The target was a TRASH domain-containing protein from Sulfolobaceae.

Target sequence: MQDPVCKMEVENTTPYRINYRGITYYFCSKGCLDEFKKNLTKYVSPADLNKKIDVKIVYCRPCKYMDRALNLARDILSYFEEVNVELVQGDRGILDIYVNDELVFSRYIEKRFPESEEILKSIGQKLQLARQS

Starting binder: RRLRRRRRLNYSRRQLRQLKRIYMNLYYNLKEEYEEYYEKGKKKGKKYYEKAEEIKKEMDELMEDFEEFLEEYQ

Here is the predicted structure of the unmutated complex.
């Protein structure tokens, strides 16, 4: 992992890390972490700063839904460049998909697994609205 | 040649970076859990080592899936 502030290689075991919009950044020190937090525009690419959509997929790991979540993430990323995707481990049969903190699909509610096409459509509609604003 | 293929090639680089981030994040979360159960096995016995081995298998399967994915896009 490379510290985005000082450019030094760091181990993923560093206690100095922050998650920003689904991306985990690792730092060699508290000083670099603090500098990053103070000056996001200096260290986060304009593309990542200007992404309009955050997708979160919460998946039941004991249920073996990780493969389903990964397949969906790959499909989303193949179709959209302005979208961040985060996978979050859960349990008890969950498979929930959030777009900008709005629940757009839930296995509990729908009583089925999502089709990639319906999720891509939901994201595309929200992305179109975000571009207009 | 297709316009979509040229866009996928350029976008595939960015997607590979984003996908690598996702896979590595999942992997390191599993690794932390593996180490926790492995340490518990030292103190509390076989069932914790068995859980650690299940997690290790999960880690291996995750990396195999990632490697297979990379072959499809490169």
């Amino acid at each position: 992992m490379q510290d985005p502030v000082c450019k030094m290689e760091v181990e993923n075991t560093t206690p100095y890390r922050i998650n920003y919009r689904g991306i985990t950044y690792y730092f060699c020190s508290k000083g670099c972490l603090d500098e990053f937090k103070k000056n996001l525009t200096k260290y986060v690419s304009p593309a990542d700063l200007n992404k309009k959509i955050d997708v979160k997929i919460v998946y039941c790991r004991p249920c073996k839904y990780m493969d389903r979540a990964l397949n969906l993430a790959r499909d989303i990323l193949s179709y959209f460049e302005e979208v961040n995707v985060e996978l979050v481990q859960g349990d008890r049969g969950i498979l929930d998909i959030y777009v900008n903190d709005e629940l757009v699909f839930s296995r509990y509610i729908e009583k089925r697994f999502p089709e990639s096409e319906e999720i891509l459509k939901s994201i595309g509609q929200k992305l179109q609205l975000a571009r207009q604003s | 040649r297709r316009l979509r293929r040229r866009r996928r090639l350029n976008y595939s680089r960015r997607q590979l970076r984003q996908l690598k981030r996702i896979y590595m994040n999942l992997y390191y979360n599993l690794k932390e859990e593996y180490e926790e159960y492995y340490e518990k096995g030292k103190k509390k016995g076989k069932k914790y080592y068995e859980k650690a081995e299940e997690i290790k298998k999960e880690m291996d399967e995750l990396m195999e899936d990632f490697e297979e994915f990379l072959e499809e896009y490169q």

All structures and binding outcomes here were computed, not measured.

## Mutant 1

The binder received Gln15 to Met, Ile22 to Thr, Tyr23 to Asp and Phe69 to Trp. The predicted outcome for binding was a steep decline.

The mutant could not be placed reliably on the target. Originally, Ile22 in the binder's first helix lay against target Val85 and Leu87, while Tyr23 covered target Leu70 and hydrogen-bonded to Arg74. Smaller, polar replacements probably suited these hydrophobic residues poorly, though no mutation was tested alone.

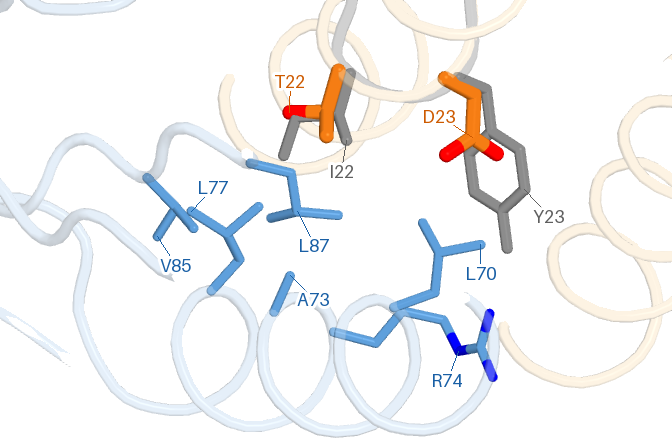
Ile22 to Thr and Tyr23 to Asp on the earlier pose, with old side chains gray, new ones orange and target residues, including Leu70, Val85 and Leu87, blue. Each close-up shows one of several predicted models, with close polar atoms joined by dashes; the text goes by what most predictions agree on, which may be fewer bonds.

## Mutant 2

For Gln18 to Asn, Leu19 to Lys, Ile22 to Tyr and Tyr28 to Lys, predicted binding was sharply down.

Again, no dependable pose emerged. Binder Gln18 and Leu19 had both rested on target Leu77. Burying a charge there, or crowding position 22, may have disrupted the fit.

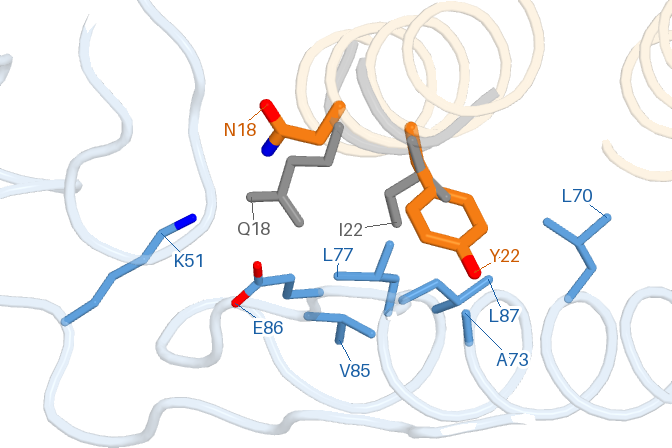
Ile22 to Tyr and Gln18 to Asn on the earlier pose, near target Leu77, Val85 and Leu87.

## Mutant 3

Between the working design, still the starting sequence, and the Met24 to Ser mutant, neither was predicted to bind better.

Neither side chain touched the target consistently, which probably explains the tie. Met24 stayed.

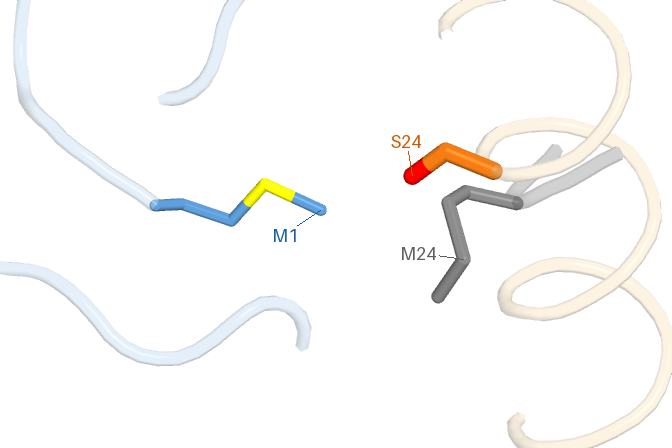
Met24 to Ser, with target Met1.

## Mutant 4

Gln15 to Arg, Gln18 to Met, Tyr28 to His and Ile55 to Val were made together. Predicted binding was essentially unchanged.

Binder Arg15 added a salt bridge to target Glu81, and Met18 reached target Ile23 and Asn84, while position 28 lost target Met1. New contacts need not bring a net gain, and these mutations were dropped.

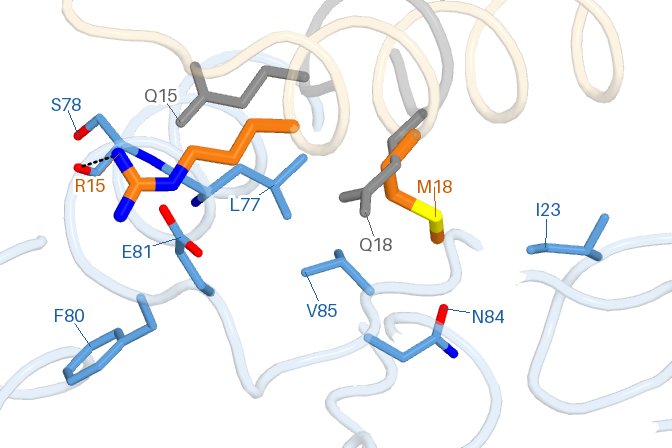
Gln15 to Arg and Gln18 to Met, near target Ile23, Leu77, Glu81 and Asn84.

## Mutant 5

For Glu33 to Arg and Glu58 to Lys, modelled binding was down.

Both binder glutamates had formed salt bridges with target Arg61. Now Arg33 put a positive charge beside that arginine, and Lys58 lost steady contact. Trading attraction for repulsion was the likely cost.

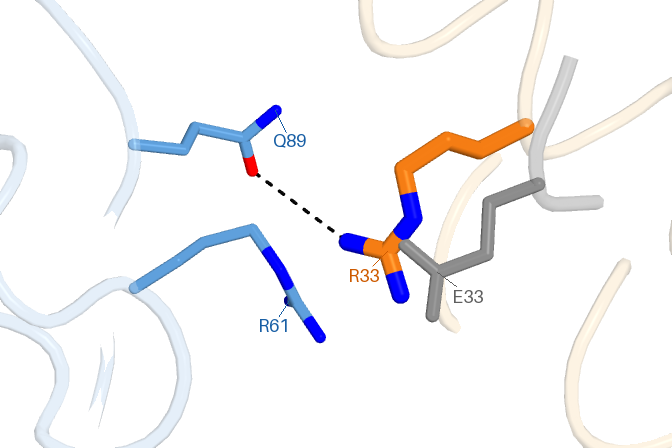
Glu33 to Arg, with target Arg61 and Gln89.

## Mutant 6

Of the working design and the Glu58 to Asp mutant, the better predicted binder was the mutant, which became the working design.

On the binder's second helix, Glu58 had paired with target Arg61. The shorter aspartate paired with both Arg61 and Lys64, apparently positioning its charge better for this target loop. Elsewhere, binder Leu9 and Asn10 gained contact with target Ser78, while Phe69 left target Arg74.

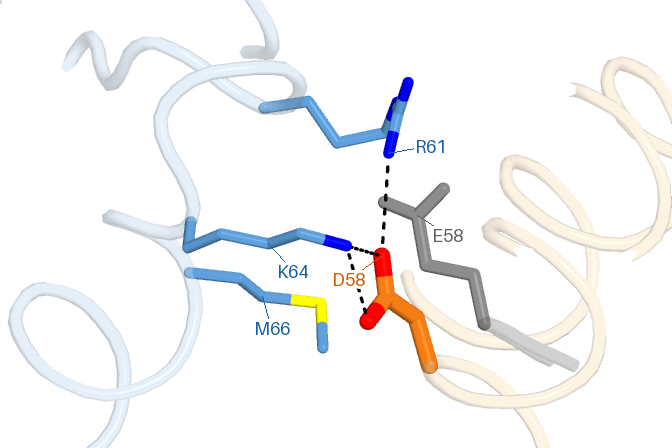
Glu58 to Asp, with target Arg61, Lys64 and Met66.

## Mutant 7

The binder received Gln15 to Lys and Asp58 to Tyr. The result was a large decline in predicted binding.

Binder Tyr58, bulky and neutral, only grazed target Arg61 and Lys64. Lys15 lacked the glutamine's hydrogen bonds to the target backbone at Leu77 and Phe80. Either loss could have mattered.

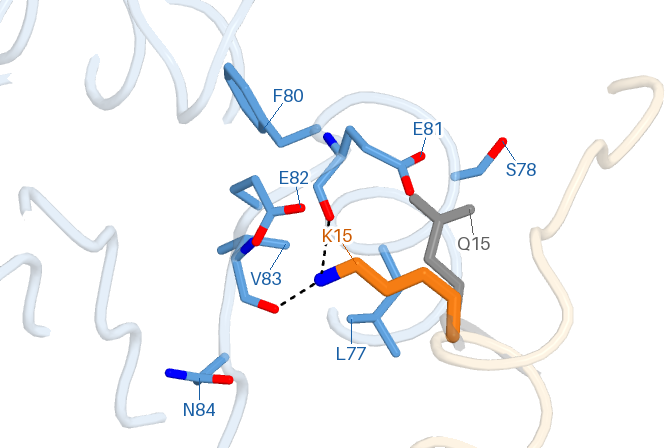
Gln15 to Lys, near target Leu77, Phe80 and Glu81.

## Mutant 8

With Leu9 to Met and Gln15 to Asn, predicted binding was up, and both were carried forward.

Binder Asn15 kept those backbone hydrogen bonds with a shorter amide, and Met9 still touched target Ser78. Nearby, binder Ser12 met target Glu81, and Arg14 bonded to the backbone of target Val83, although it also approached the like-charged Lys52. Either mutation may have seated this region better.

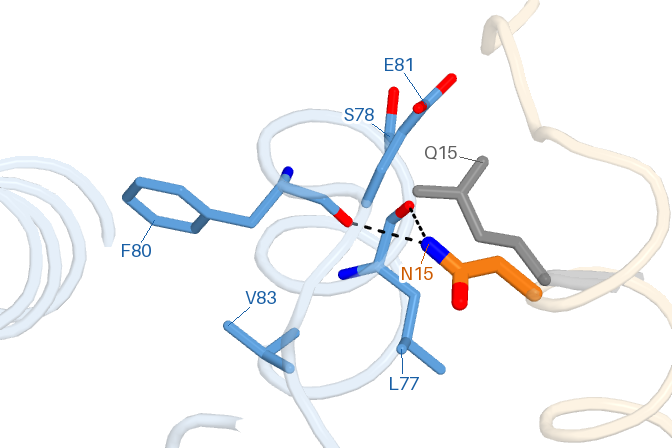
Gln15 to Asn, near target Leu77, Phe80 and Glu81.

## Mutant 9

Between the working design and a mutant with Leu19 to Glu and Ile22 to Trp, the working design was predicted to bind far better.

No reliable complex emerged. Binder Leu19 had lain against target Arg74 and Leu77, and Ile22 against target Val85. An acid beside Leu77 or an oversized ring beside Val85 could have spoiled that packing.

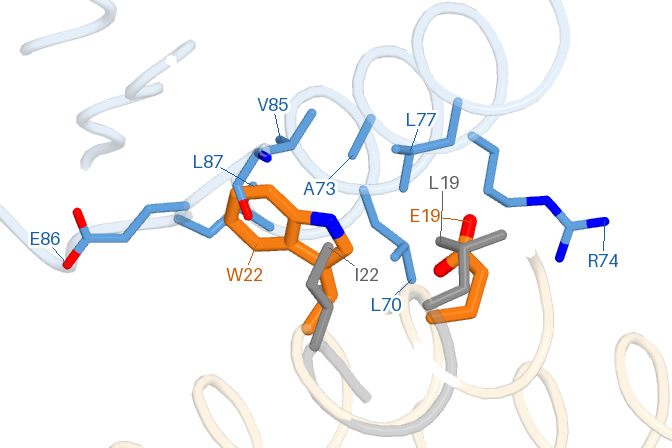
Ile22 to Trp and Leu19 to Glu on the earlier pose, near target Arg74, Leu77 and Val85.

## Mutant 10

The next mutation was Arg4 to Ala. It brought no real change in predicted binding.

This position in the binder's N-terminal loop had no lasting target contact before or after, so there was probably little to lose. Arg4 stayed.

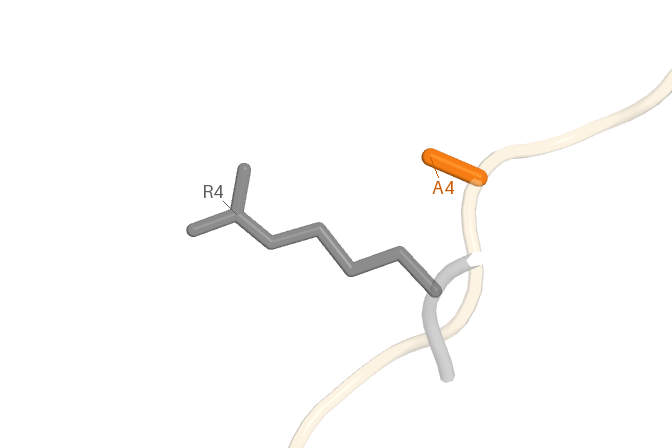
Arg4 to Ala, with the old binder overlaid on the new pose and no target residue near enough to draw.

## Mutant 11

For Leu3 to Phe, Glu54 to Asp, Ile55 to Val and Lys56 to Arg, computed binding was up. This became the working design.

Binder Glu54 had only brushed target Lys64, whereas Asp54 formed a salt bridge with it, echoing the change at position 58. Phe3 gained packing against target Asp67. Val55 and Arg56 made little or no contact, like their predecessors. The salt bridge was a plausible contributor, but was not tested alone.

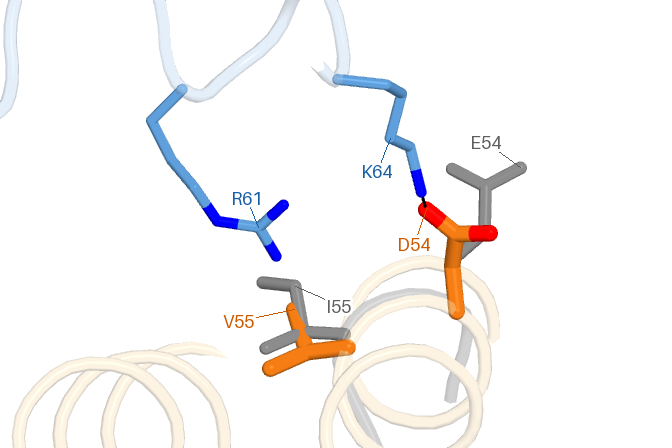
Glu54 to Asp and Ile55 to Val, with target Arg61 and Lys64.

## Mutant 12

Of the working design and a mutant with Phe3 to Asn and Ser12 to Arg, the better predicted binder was the working design.

Binder position 3 lost target Asp67, and position 12 lost target Glu81. Binder Arg6 also let go of target Asn71 and Arg74, suggesting a wider loosening of the loop.

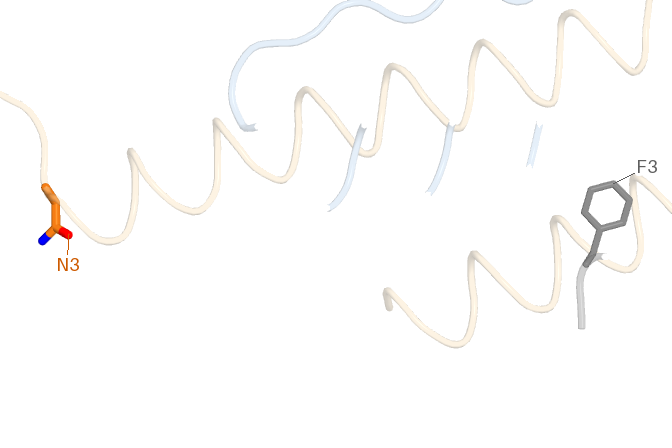
Phe3 to Asn, with the old binder overlaid on the new pose and no target residue in range.

## Mutant 13

Phe3 to Val was made alone. Predicted binding stayed about level, and Phe3 was retained.

Valine also lost target Asp67, so that contact appeared dispensable. The previous decline may instead have come from Arg12, or from something particular to asparagine.

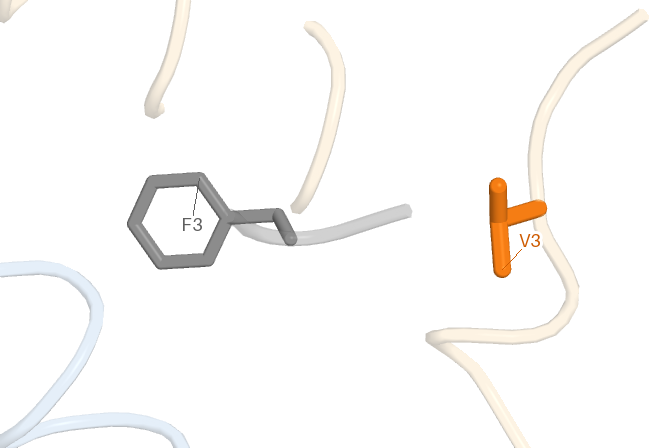
Phe3 to Val, with the old binder overlaid on the new pose and no target residue nearby.

## Mutant 14

For Leu62 to Val and Phe69 to Asp, predicted binding was down.

Binder Val62 still touched target Met66. Phe69 had by now regained its packing against target Arg74, which Asp69 scarcely reached despite its complementary charge. Lost packing and rearranged binder loop contacts may both have contributed.

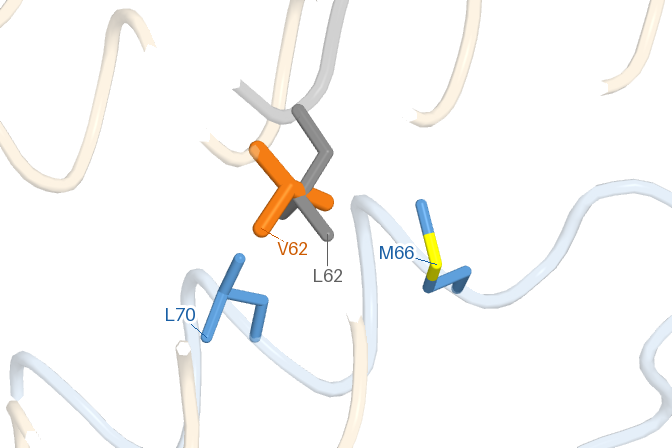
Leu62 to Val, with target Met66 and Leu70.

## Mutant 15

Between the working design and a mutant with Lys31 to Arg and Glu33 to Asp, the prediction favored neither, so nothing was adopted.

Binder position 31 stayed off the interface. Asp33 exchanged the salt bridge with target Arg61 for a hydrogen bond to Gln89. That bond, or binder Asp58's pairing with Arg61, may have cushioned the loss.

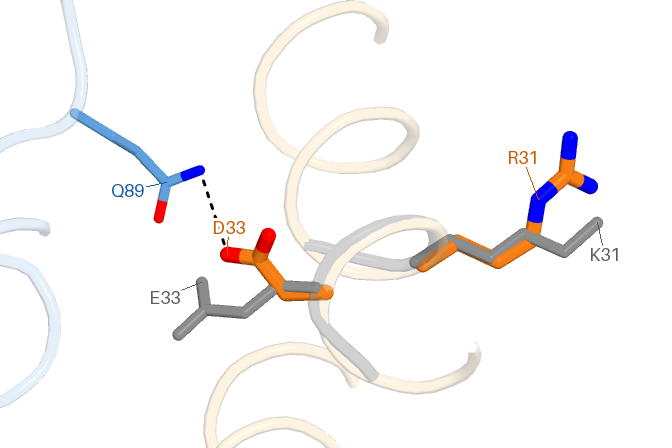
Glu33 to Asp and Lys31 to Arg, with target Gln89 and the old binder overlaid on the new pose.

## Mutant 16

The binder received Asn10 to Glu, Arg14 to Trp, Leu26 to Phe and Glu33 to Leu. Predicted binding fell steeply.

Binder Phe26 kept leucine's target partners, Tyr59, Met66, Leu70 and Leu87. The other positions lost hydrogen bonds to target Ser78, Val83 and Asn84, and the salt bridge to Arg61. These losses may have added up, although crowding by Phe26 could not be excluded.

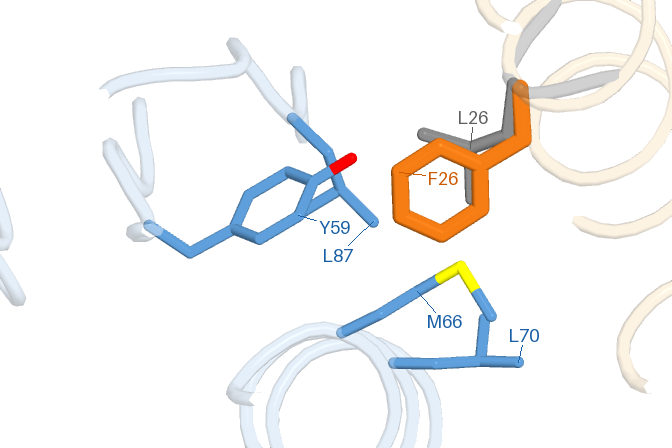
Leu26 to Phe among target Tyr59, Met66, Leu70 and Leu87, with the old binder overlaid on the new pose.

## Mutant 17

For Arg6 to Trp, Arg14 to Tyr, Asp58 to Gln and Phe69 to Asp, modelled binding was down.

The pose shifted, and binder position 6 moved from target Asn71 and Arg74 to Tyr79. Tyr14 lost the bonds to target Val83 and Asn84, and Gln58 offered target Arg61 only a hydrogen bond. Binder Asp69 did form a salt bridge with target Arg74 this time, apparently without offsetting the losses.

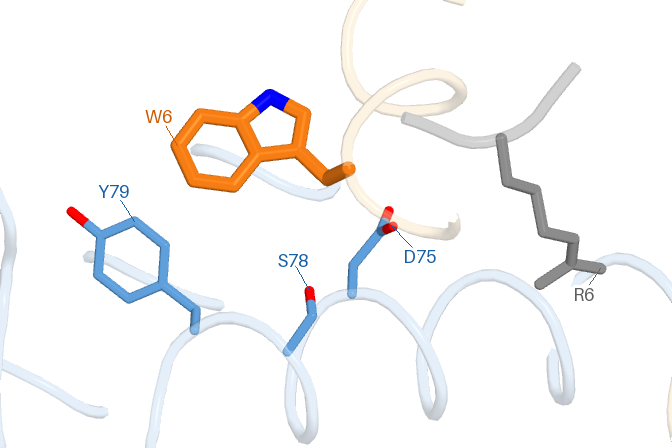
Arg6 to Trp near target Asp75, Ser78 and Tyr79, with the old binder overlaid on the new pose.

## What the target wants

Mutant 11 was the best design, with predicted binding far better than at the start. It carried Leu3 to Phe, Leu9 to Met, Gln15 to Asn, Glu54 to Asp, Ile55 to Val, Lys56 to Arg and Glu58 to Asp.

Final sequence: RRFRRRRRMNYSRRNLRQLKRIYMNLYYNLKEEYEEYYEKGKKKGKKYYEKAEDVRKDMDELMEDFEEFLEEYQ

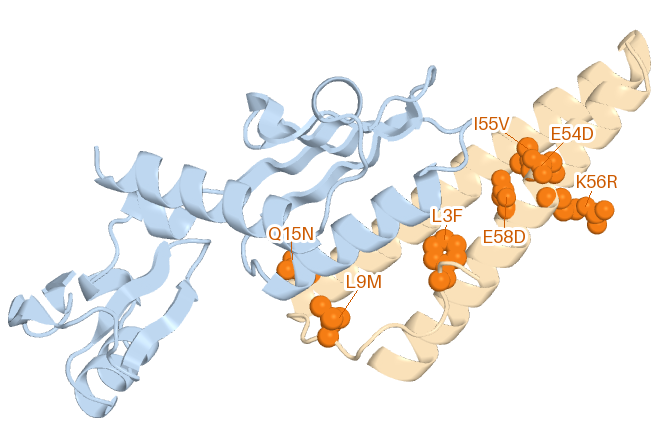
The final complex, with the target pale blue, the binder pale orange and mutated side chains as orange spheres.

The predictions favored a hydrophobic helix face, binder Leu19, Ile22, Tyr23 and Leu26, against target Leu70, Leu77, Val85 and Leu87. Beside it, they favored acids facing target Arg61 and Lys64, most clearly binder Asp58, accompanied by Asp54 and Glu33. The best design also used a small amide at 15 and arginine at 14 to hydrogen-bond to the target backbone, and Phe69 to pack against target Arg74. Binder positions 3, 4, 24 and 31 each tolerated a substitution.

The predictions argued against charged or very differently sized residues on the hydrophobic face, positive charges facing target Arg61, and removing the acid at binder position 58. Those warnings came from combined mutations, so they apply more firmly to each patch than to any single residue.